User: What surface does this minibinder cover on its target, an HTH-type transcriptional regulator from Emticicia?

Target: MKTEEIRQQFVQAWGVLGTSWGISRSMAQVHALLLLSKSEMSTEEVMEELKLSRGNVNMVLRDLVGWNLIYKQTKPGDRKEYFIAEHDIWQIAVRVITERKKREIMPAKQTVKMLMANATDTKDADQLHVKNMLSELNSFIEQMDTLSDLLLKAEKNALLKNVLKLMS

Starting binder: DPIVDLVKFLAERSPNKELGDQAVKFAKAYVRFSEKIAQFEKDIEKEKKKDPQKLALLEMQKKQLSLGRFFLQMAILFLLRQ

Reply: It covers a helical, largely hydrophobic surface with some charged side chains, using its own second and third helices. All structures and binding changes here are computed predictions, not laboratory measurements. Each variant is built on the template, meaning the best design so far.

User: Binder L65 grazes target F140, L67 rests on target R100, E104 and I105, and R81 meets target W90. Would you expect L65→V/L67→Q/R81→K to destabilise the complex?

Reply: Yes, it is likely greatly destabilised, with no reliable pose predicted. Polar glutamine may suit the hydrocarbon surfaces around binder position 67 poorly, but the replacements cannot be judged separately.

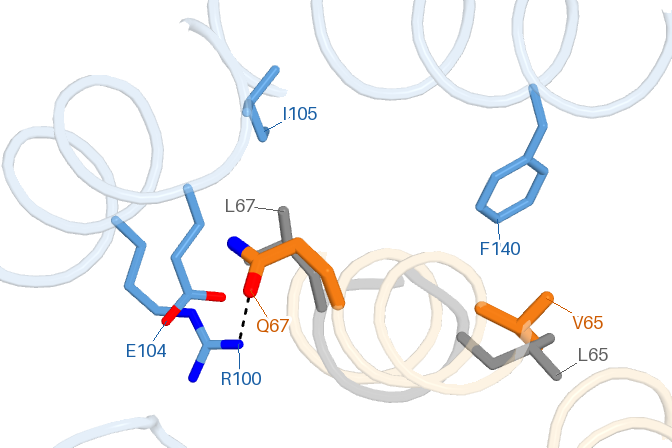
Binder L67→Q/L65→V near target R100, E104, I105 and F140, with old side chains gray, new ones orange and target residues blue. These views use one predicted model apiece and draw its polar contacts as dashes; some don't hold up in repeat predictions, and the text doesn't count them.

User: Binder L72 touches target M167, M74 lies against target W21 and I97, and R81 meets target W90. Would L72→K/M74→Q/R81→Y bind less well than the template?

Reply: Yes, far less well by prediction, and its placement becomes uncertain. Putting charged and polar groups at hydrophobic contacts is a plausible cause, though the tyrosine could also contribute.

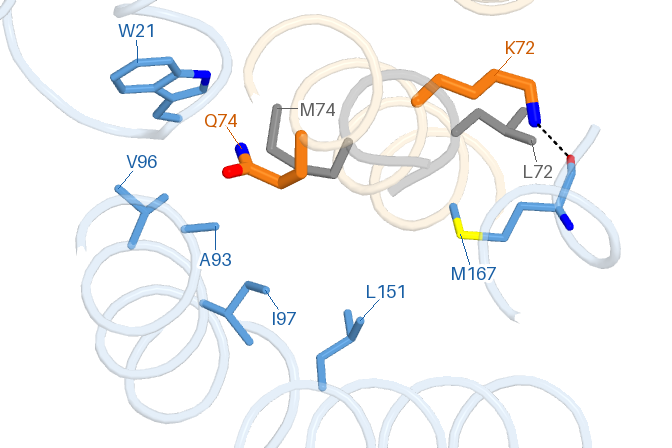
Binder M74→Q/L72→K near target W21, I97 and M167.

User: Binder L77 only brushes target W90. Should L77→F be considered a gain-of-binding variant?

Reply: No, the predicted effect is neutral, so leucine stays. The new ring does settle against target W90, but an added contact need not improve an interface.

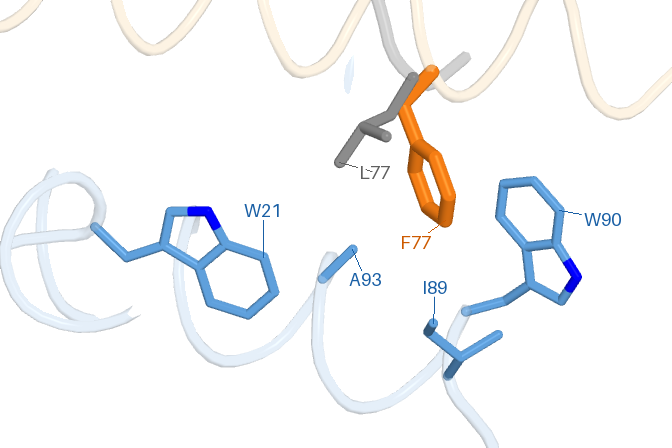
Binder L77→F near target W21, I89, W90 and A93.

User: Tell me whether M74→F, at the binder's contact with target W21 and I97, affects binding.

Reply: It seems to: predicted binding weakens, and no dependable pose emerges. Phenylalanine is also hydrophobic, so the trouble may be a rigid ring where flexible methionine fits.

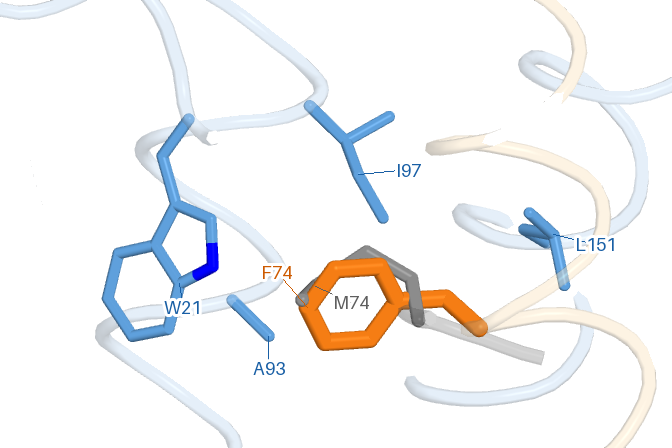
Binder M74→F near target W21, A93, I97 and L151.

User: E45, in binder helix 2, has no lasting target contact. Would you expect E45→D to destabilise the complex?

Reply: No, stability likely stays about the same, and the template is unchanged. Aspartate keeps the charge and also stays off the target. Binder M74 loses its contact with target W21, at no evident cost.

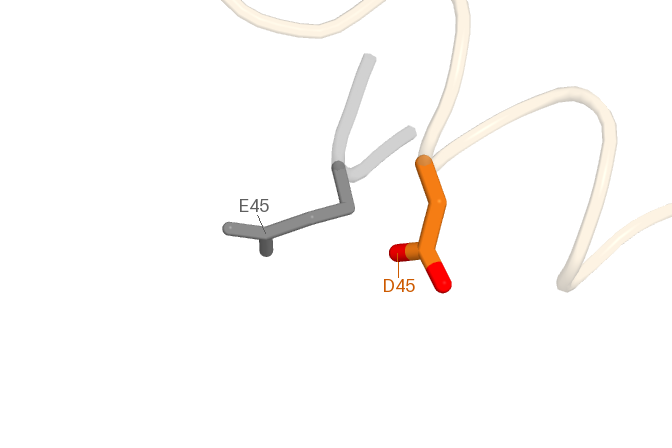
Binder E45→D, with no target residue close enough to draw.

User: Binder L19 has no regular target partner, L57 touches target M133, and L67 lies on target R100, E104 and I105. Would L19→V/L57→M/L67→Y bind less well than the template?

Reply: Yes, predicted binding is far weaker, and the binder cannot be placed reliably. Both variants replacing L67 fare badly, hinting that leucine suits that site, but each carries other replacements.

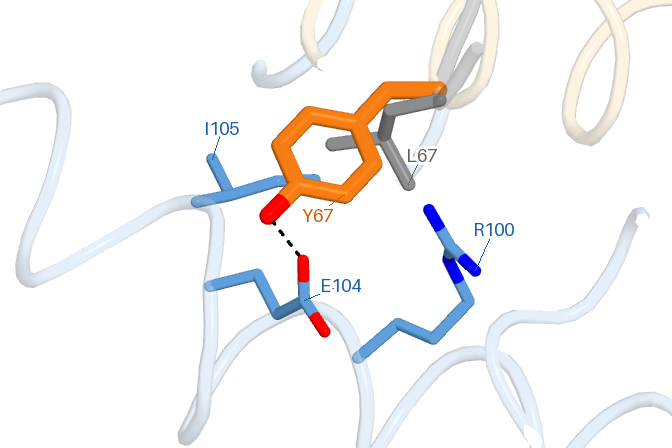
Binder L67→Y near target R100, E104 and I105.

User: Binder K63 leans on target E104. Should K63→R count as a gain of binding?

Reply: No, it is predicted to be neutral, so lysine stays. Arginine holds no steady contact, suggesting that this one matters little. Meanwhile binder L77 gains target W90, and binder M74 loses target W21.

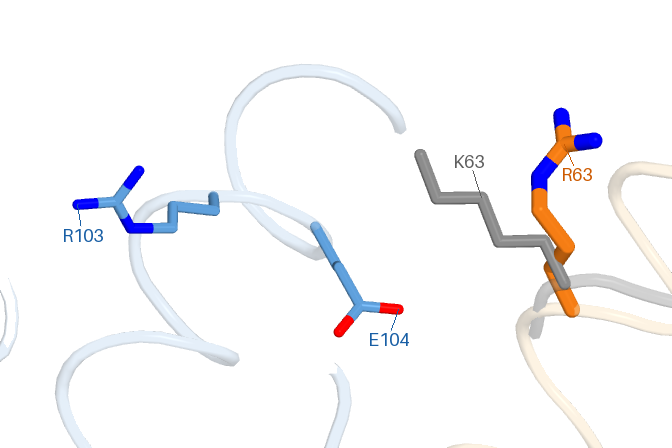
Binder K63→R near target R103 and E104.

User: Binder L57 touches target M133, Q73 hydrogen-bonds to target S20, and F78 sits among target W90, A93, I97, L151 and L160. Tell me whether L57→I/Q73→H/F78→L affects binding.

Reply: It seems to: predicted binding improves, and this becomes the template. I57 touches target M133 and L134, H73 has no steady partner, and L78 meets target W90 and A154. Binder K54 gains target H129, V130 and M133, while binder K63 leaves target E104. Helix 3 may sit better, though this variant cannot show which replacement is responsible.

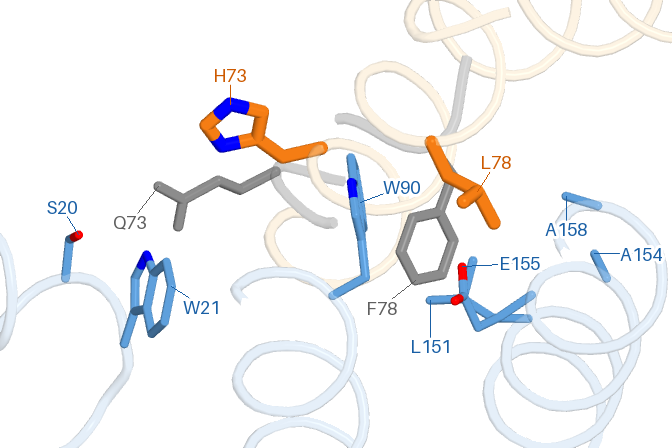
Binder F78→L/Q73→H near target S20, W21, W90 and A154.

User: In this template, binder F26 and Q82 lack steady target contacts, while I57 touches target M133 and L134. Would you expect F26→Y/I57→Y/Q82→N to destabilise the complex?

Reply: Yes, likely severely, leaving no trustworthy pose. Tyrosine may be too bulky at binder position 57, although the other replacements could share the blame.

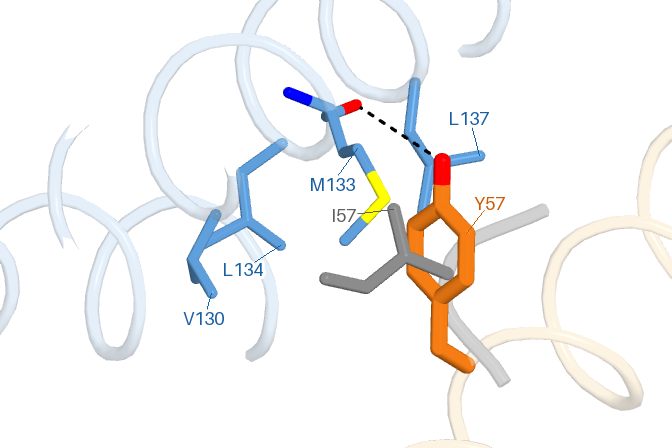
Binder I57→Y near target V130, M133, L134 and L137.

User: L55, in binder helix 3, makes no sustained target contact. Would L55→E bind less well than the template?

Reply: No, it is predicted to bind far better and becomes the template. E55 also stays off the target, yet binder Q22 now hydrogen-bonds to target N157, and binder K25 and F26 meet target L160 and L159, respectively. Binder F71 loses target I97 and L147. Glutamate may suit an exposed site better, but its own contacts do not explain the gain.

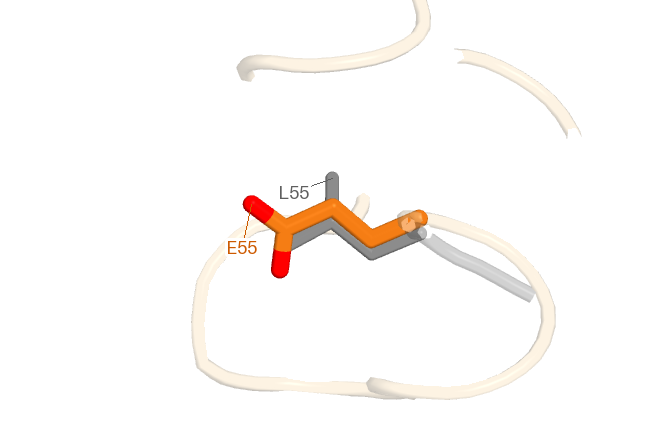
Binder L55→E, with no target residue close enough to draw.

User: Binder L78 now touches target W90, A154 and K156. Should L78→F be considered a gain-of-binding variant?

Reply: No, it shows a large predicted loss. The ring contacts target W90, A93, I97 and L151, but binder Q22, K25 and F26 lose their recently gained contacts. This lone replacement supports leucine here, perhaps because the larger ring seats the binder less favorably.

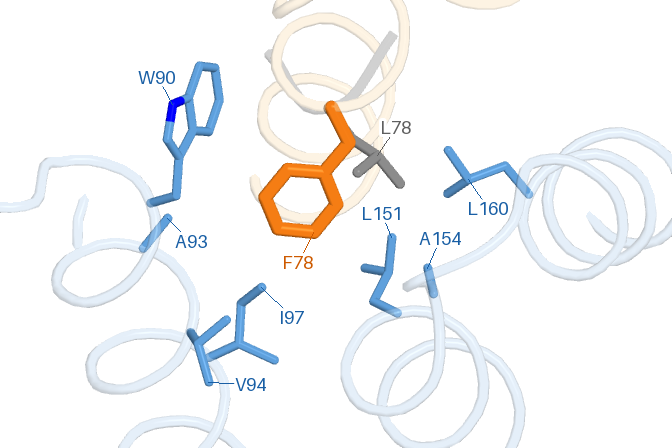
Binder L78→F near target W90, A93, I97 and L151.

User: Binder F26 touches target L159, L160 and V163. Binder Q64 hydrogen-bonds to the target E104 backbone and rests on target F140 and I141, while R81 meets target W90. Tell me whether F26→I/Q64→M/R81→L affects binding.

Reply: It seems to: predicted binding weakens sharply. I26 keeps only target V163, M64 touches target A108, F140 and I141 without the hydrogen bond, and L81 moves to target I89. Binder Q22 also loses its bond to target N157. Lost hydrogen bonds and aromatic packing may outweigh hydrophobic contacts gained elsewhere, but no single cause is isolated.

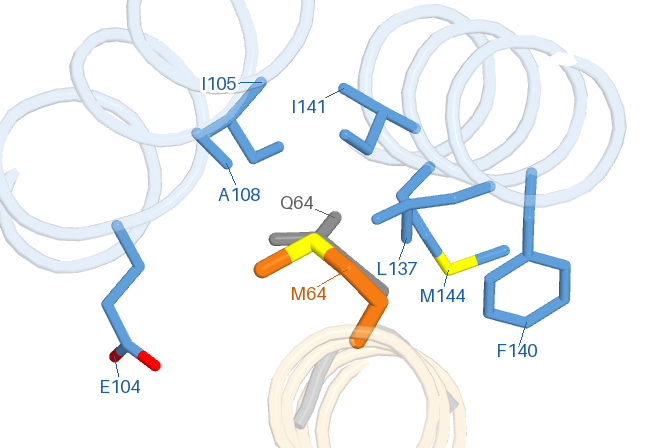
Binder Q64→M near target E104, A108, F140 and I141.

User: F33, in binder helix 2, lies against target F140. Would you expect F33→H to destabilise the complex?

Reply: Yes, it is likely strongly destabilised, with no convincing bound arrangement. The smaller, more polar histidine probably cannot sustain this hydrophobic pairing of rings.

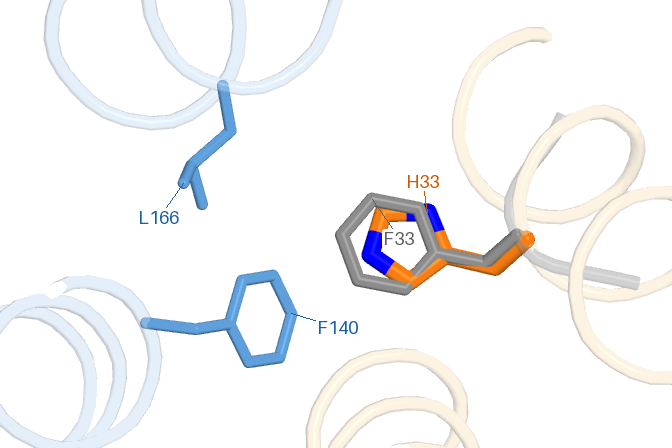
Binder F33→H, laid onto the template's pose, near target F140 and L166.

User: Binder K25 rests on target L160. Would K25→E bind less well than the template?

Reply: No, about as well by prediction, so lysine stays. E25 only skims target L160 and L164, and binder F33 gains target M167. The charge here seems to matter little.

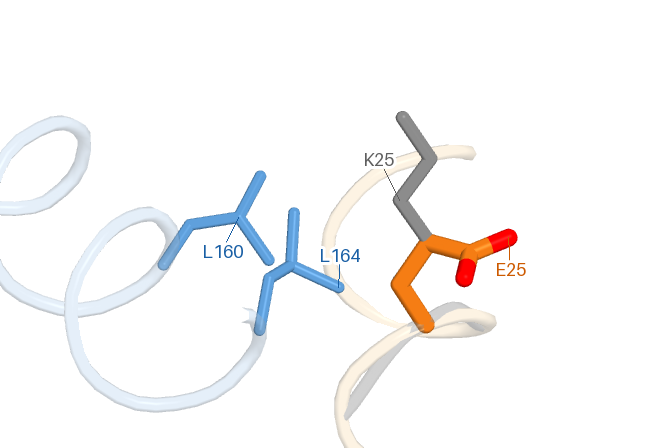
Binder K25→E near target L160 and L164.

User: Binder Q53 touches target V130, I57 meets target M133 and L134, and L78 meets target W90, A154 and K156. Should Q53→E/I57→L/L78→F count as a gain of binding?

Reply: No, predicted binding falls steeply, and the pose shifts. E53 loses contact, L57 keeps only target M133, and F78 reaches target W90, A93, I97 and L151. The same helix 2 contacts vanish as with L78→F alone, so that replacement could be enough to explain the loss.

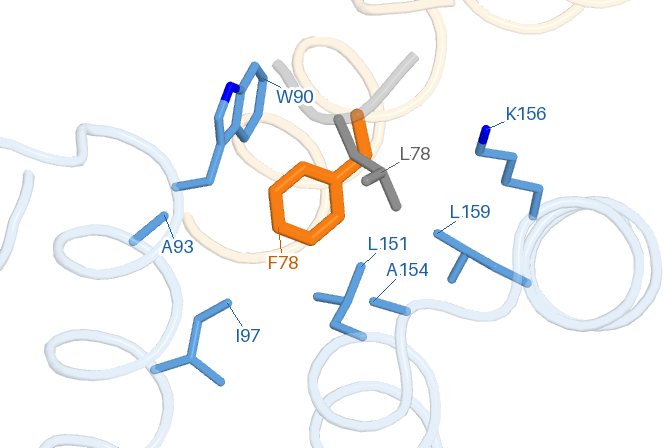
Binder L78→F near target W90, I97, L151 and A154.

User: Q61, in binder helix 3, lies against target L137. Tell me whether Q61→A affects binding.

Reply: It seems to: predicted binding improves, making this the template. Alanine only grazes target M133 and L137, and the binder repositions. Binder E18 and L19 gain target L150, with L19 also reaching target L151, while binder Q22, K25 and F26 leave target N157, L160 and L159. A smaller side chain may give helix 2 room to settle differently.

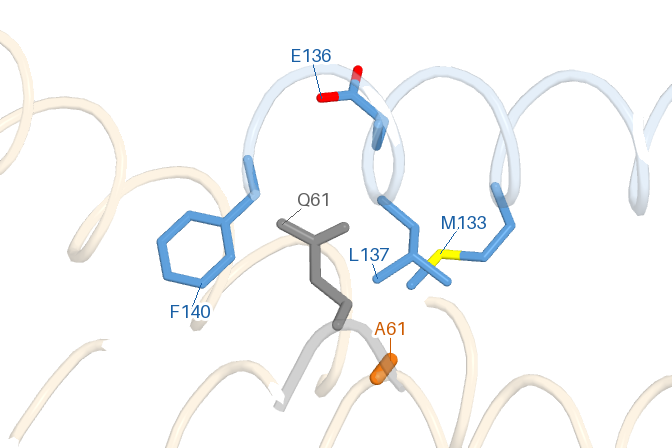
Binder Q61→A near target M133, E136, L137 and F140.

User: Which design is best overall?

Reply: The one carrying L55→E/L57→I/Q61→A/Q73→H/F78→L. It has a confidently modelled interface and is predicted to bind far better than the starting design.

Final binder: DPIVDLVKFLAERSPNKELGDQAVKFAKAYVRFSEKIAQFEKDIEKEKKKDPQKEAILEMAKKQLSLGRFFLHMAILLLLRQ

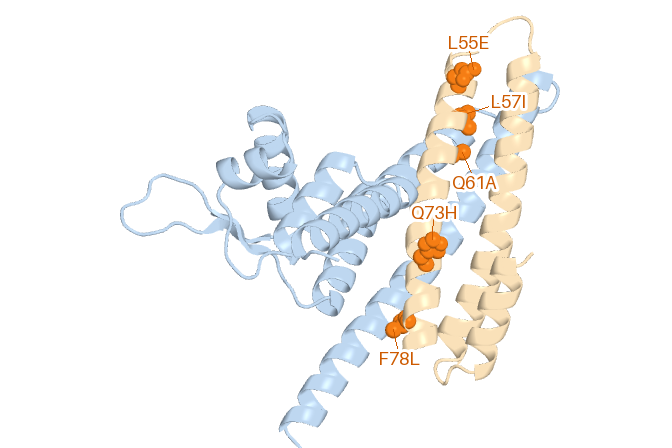
The final complex, with the target pale blue, the binder pale orange and side chains that differ from the start as orange spheres.

User: What does this target want from a binder?

Reply: The predictions favor a broad hydrophobic face spanning two helices. On binder helix 3, aliphatic I57 and M60 cover target V130, L134, T111 and L137, Q64 lies against target F140 and I141, and L67 meets target R100, E104 and M144. The binder's aromatic F70 and F71 and flexible M74 cover the region around target W21 and I97. On binder helix 2, aromatic F26, Y30 and F33 gather around target F140, and L19 reaches target L150 and L151.

Polar contacts complete the modelled interface: binder R32, K54 and R81 form salt bridges with target E136, D126 and E155, respectively, and binder H73 hydrogen-bonds to target W21, though none is tested alone.

In the binder, the predictions favor glutamate at 55, small alanine at 61 and leucine over phenylalanine at 78. They disfavor histidine at 33 and phenylalanine at 74. Less certainly, because the evidence comes from combined replacements, they also disfavor tyrosine at 57 or 67 and polar or charged side chains at 67, 72 and 74.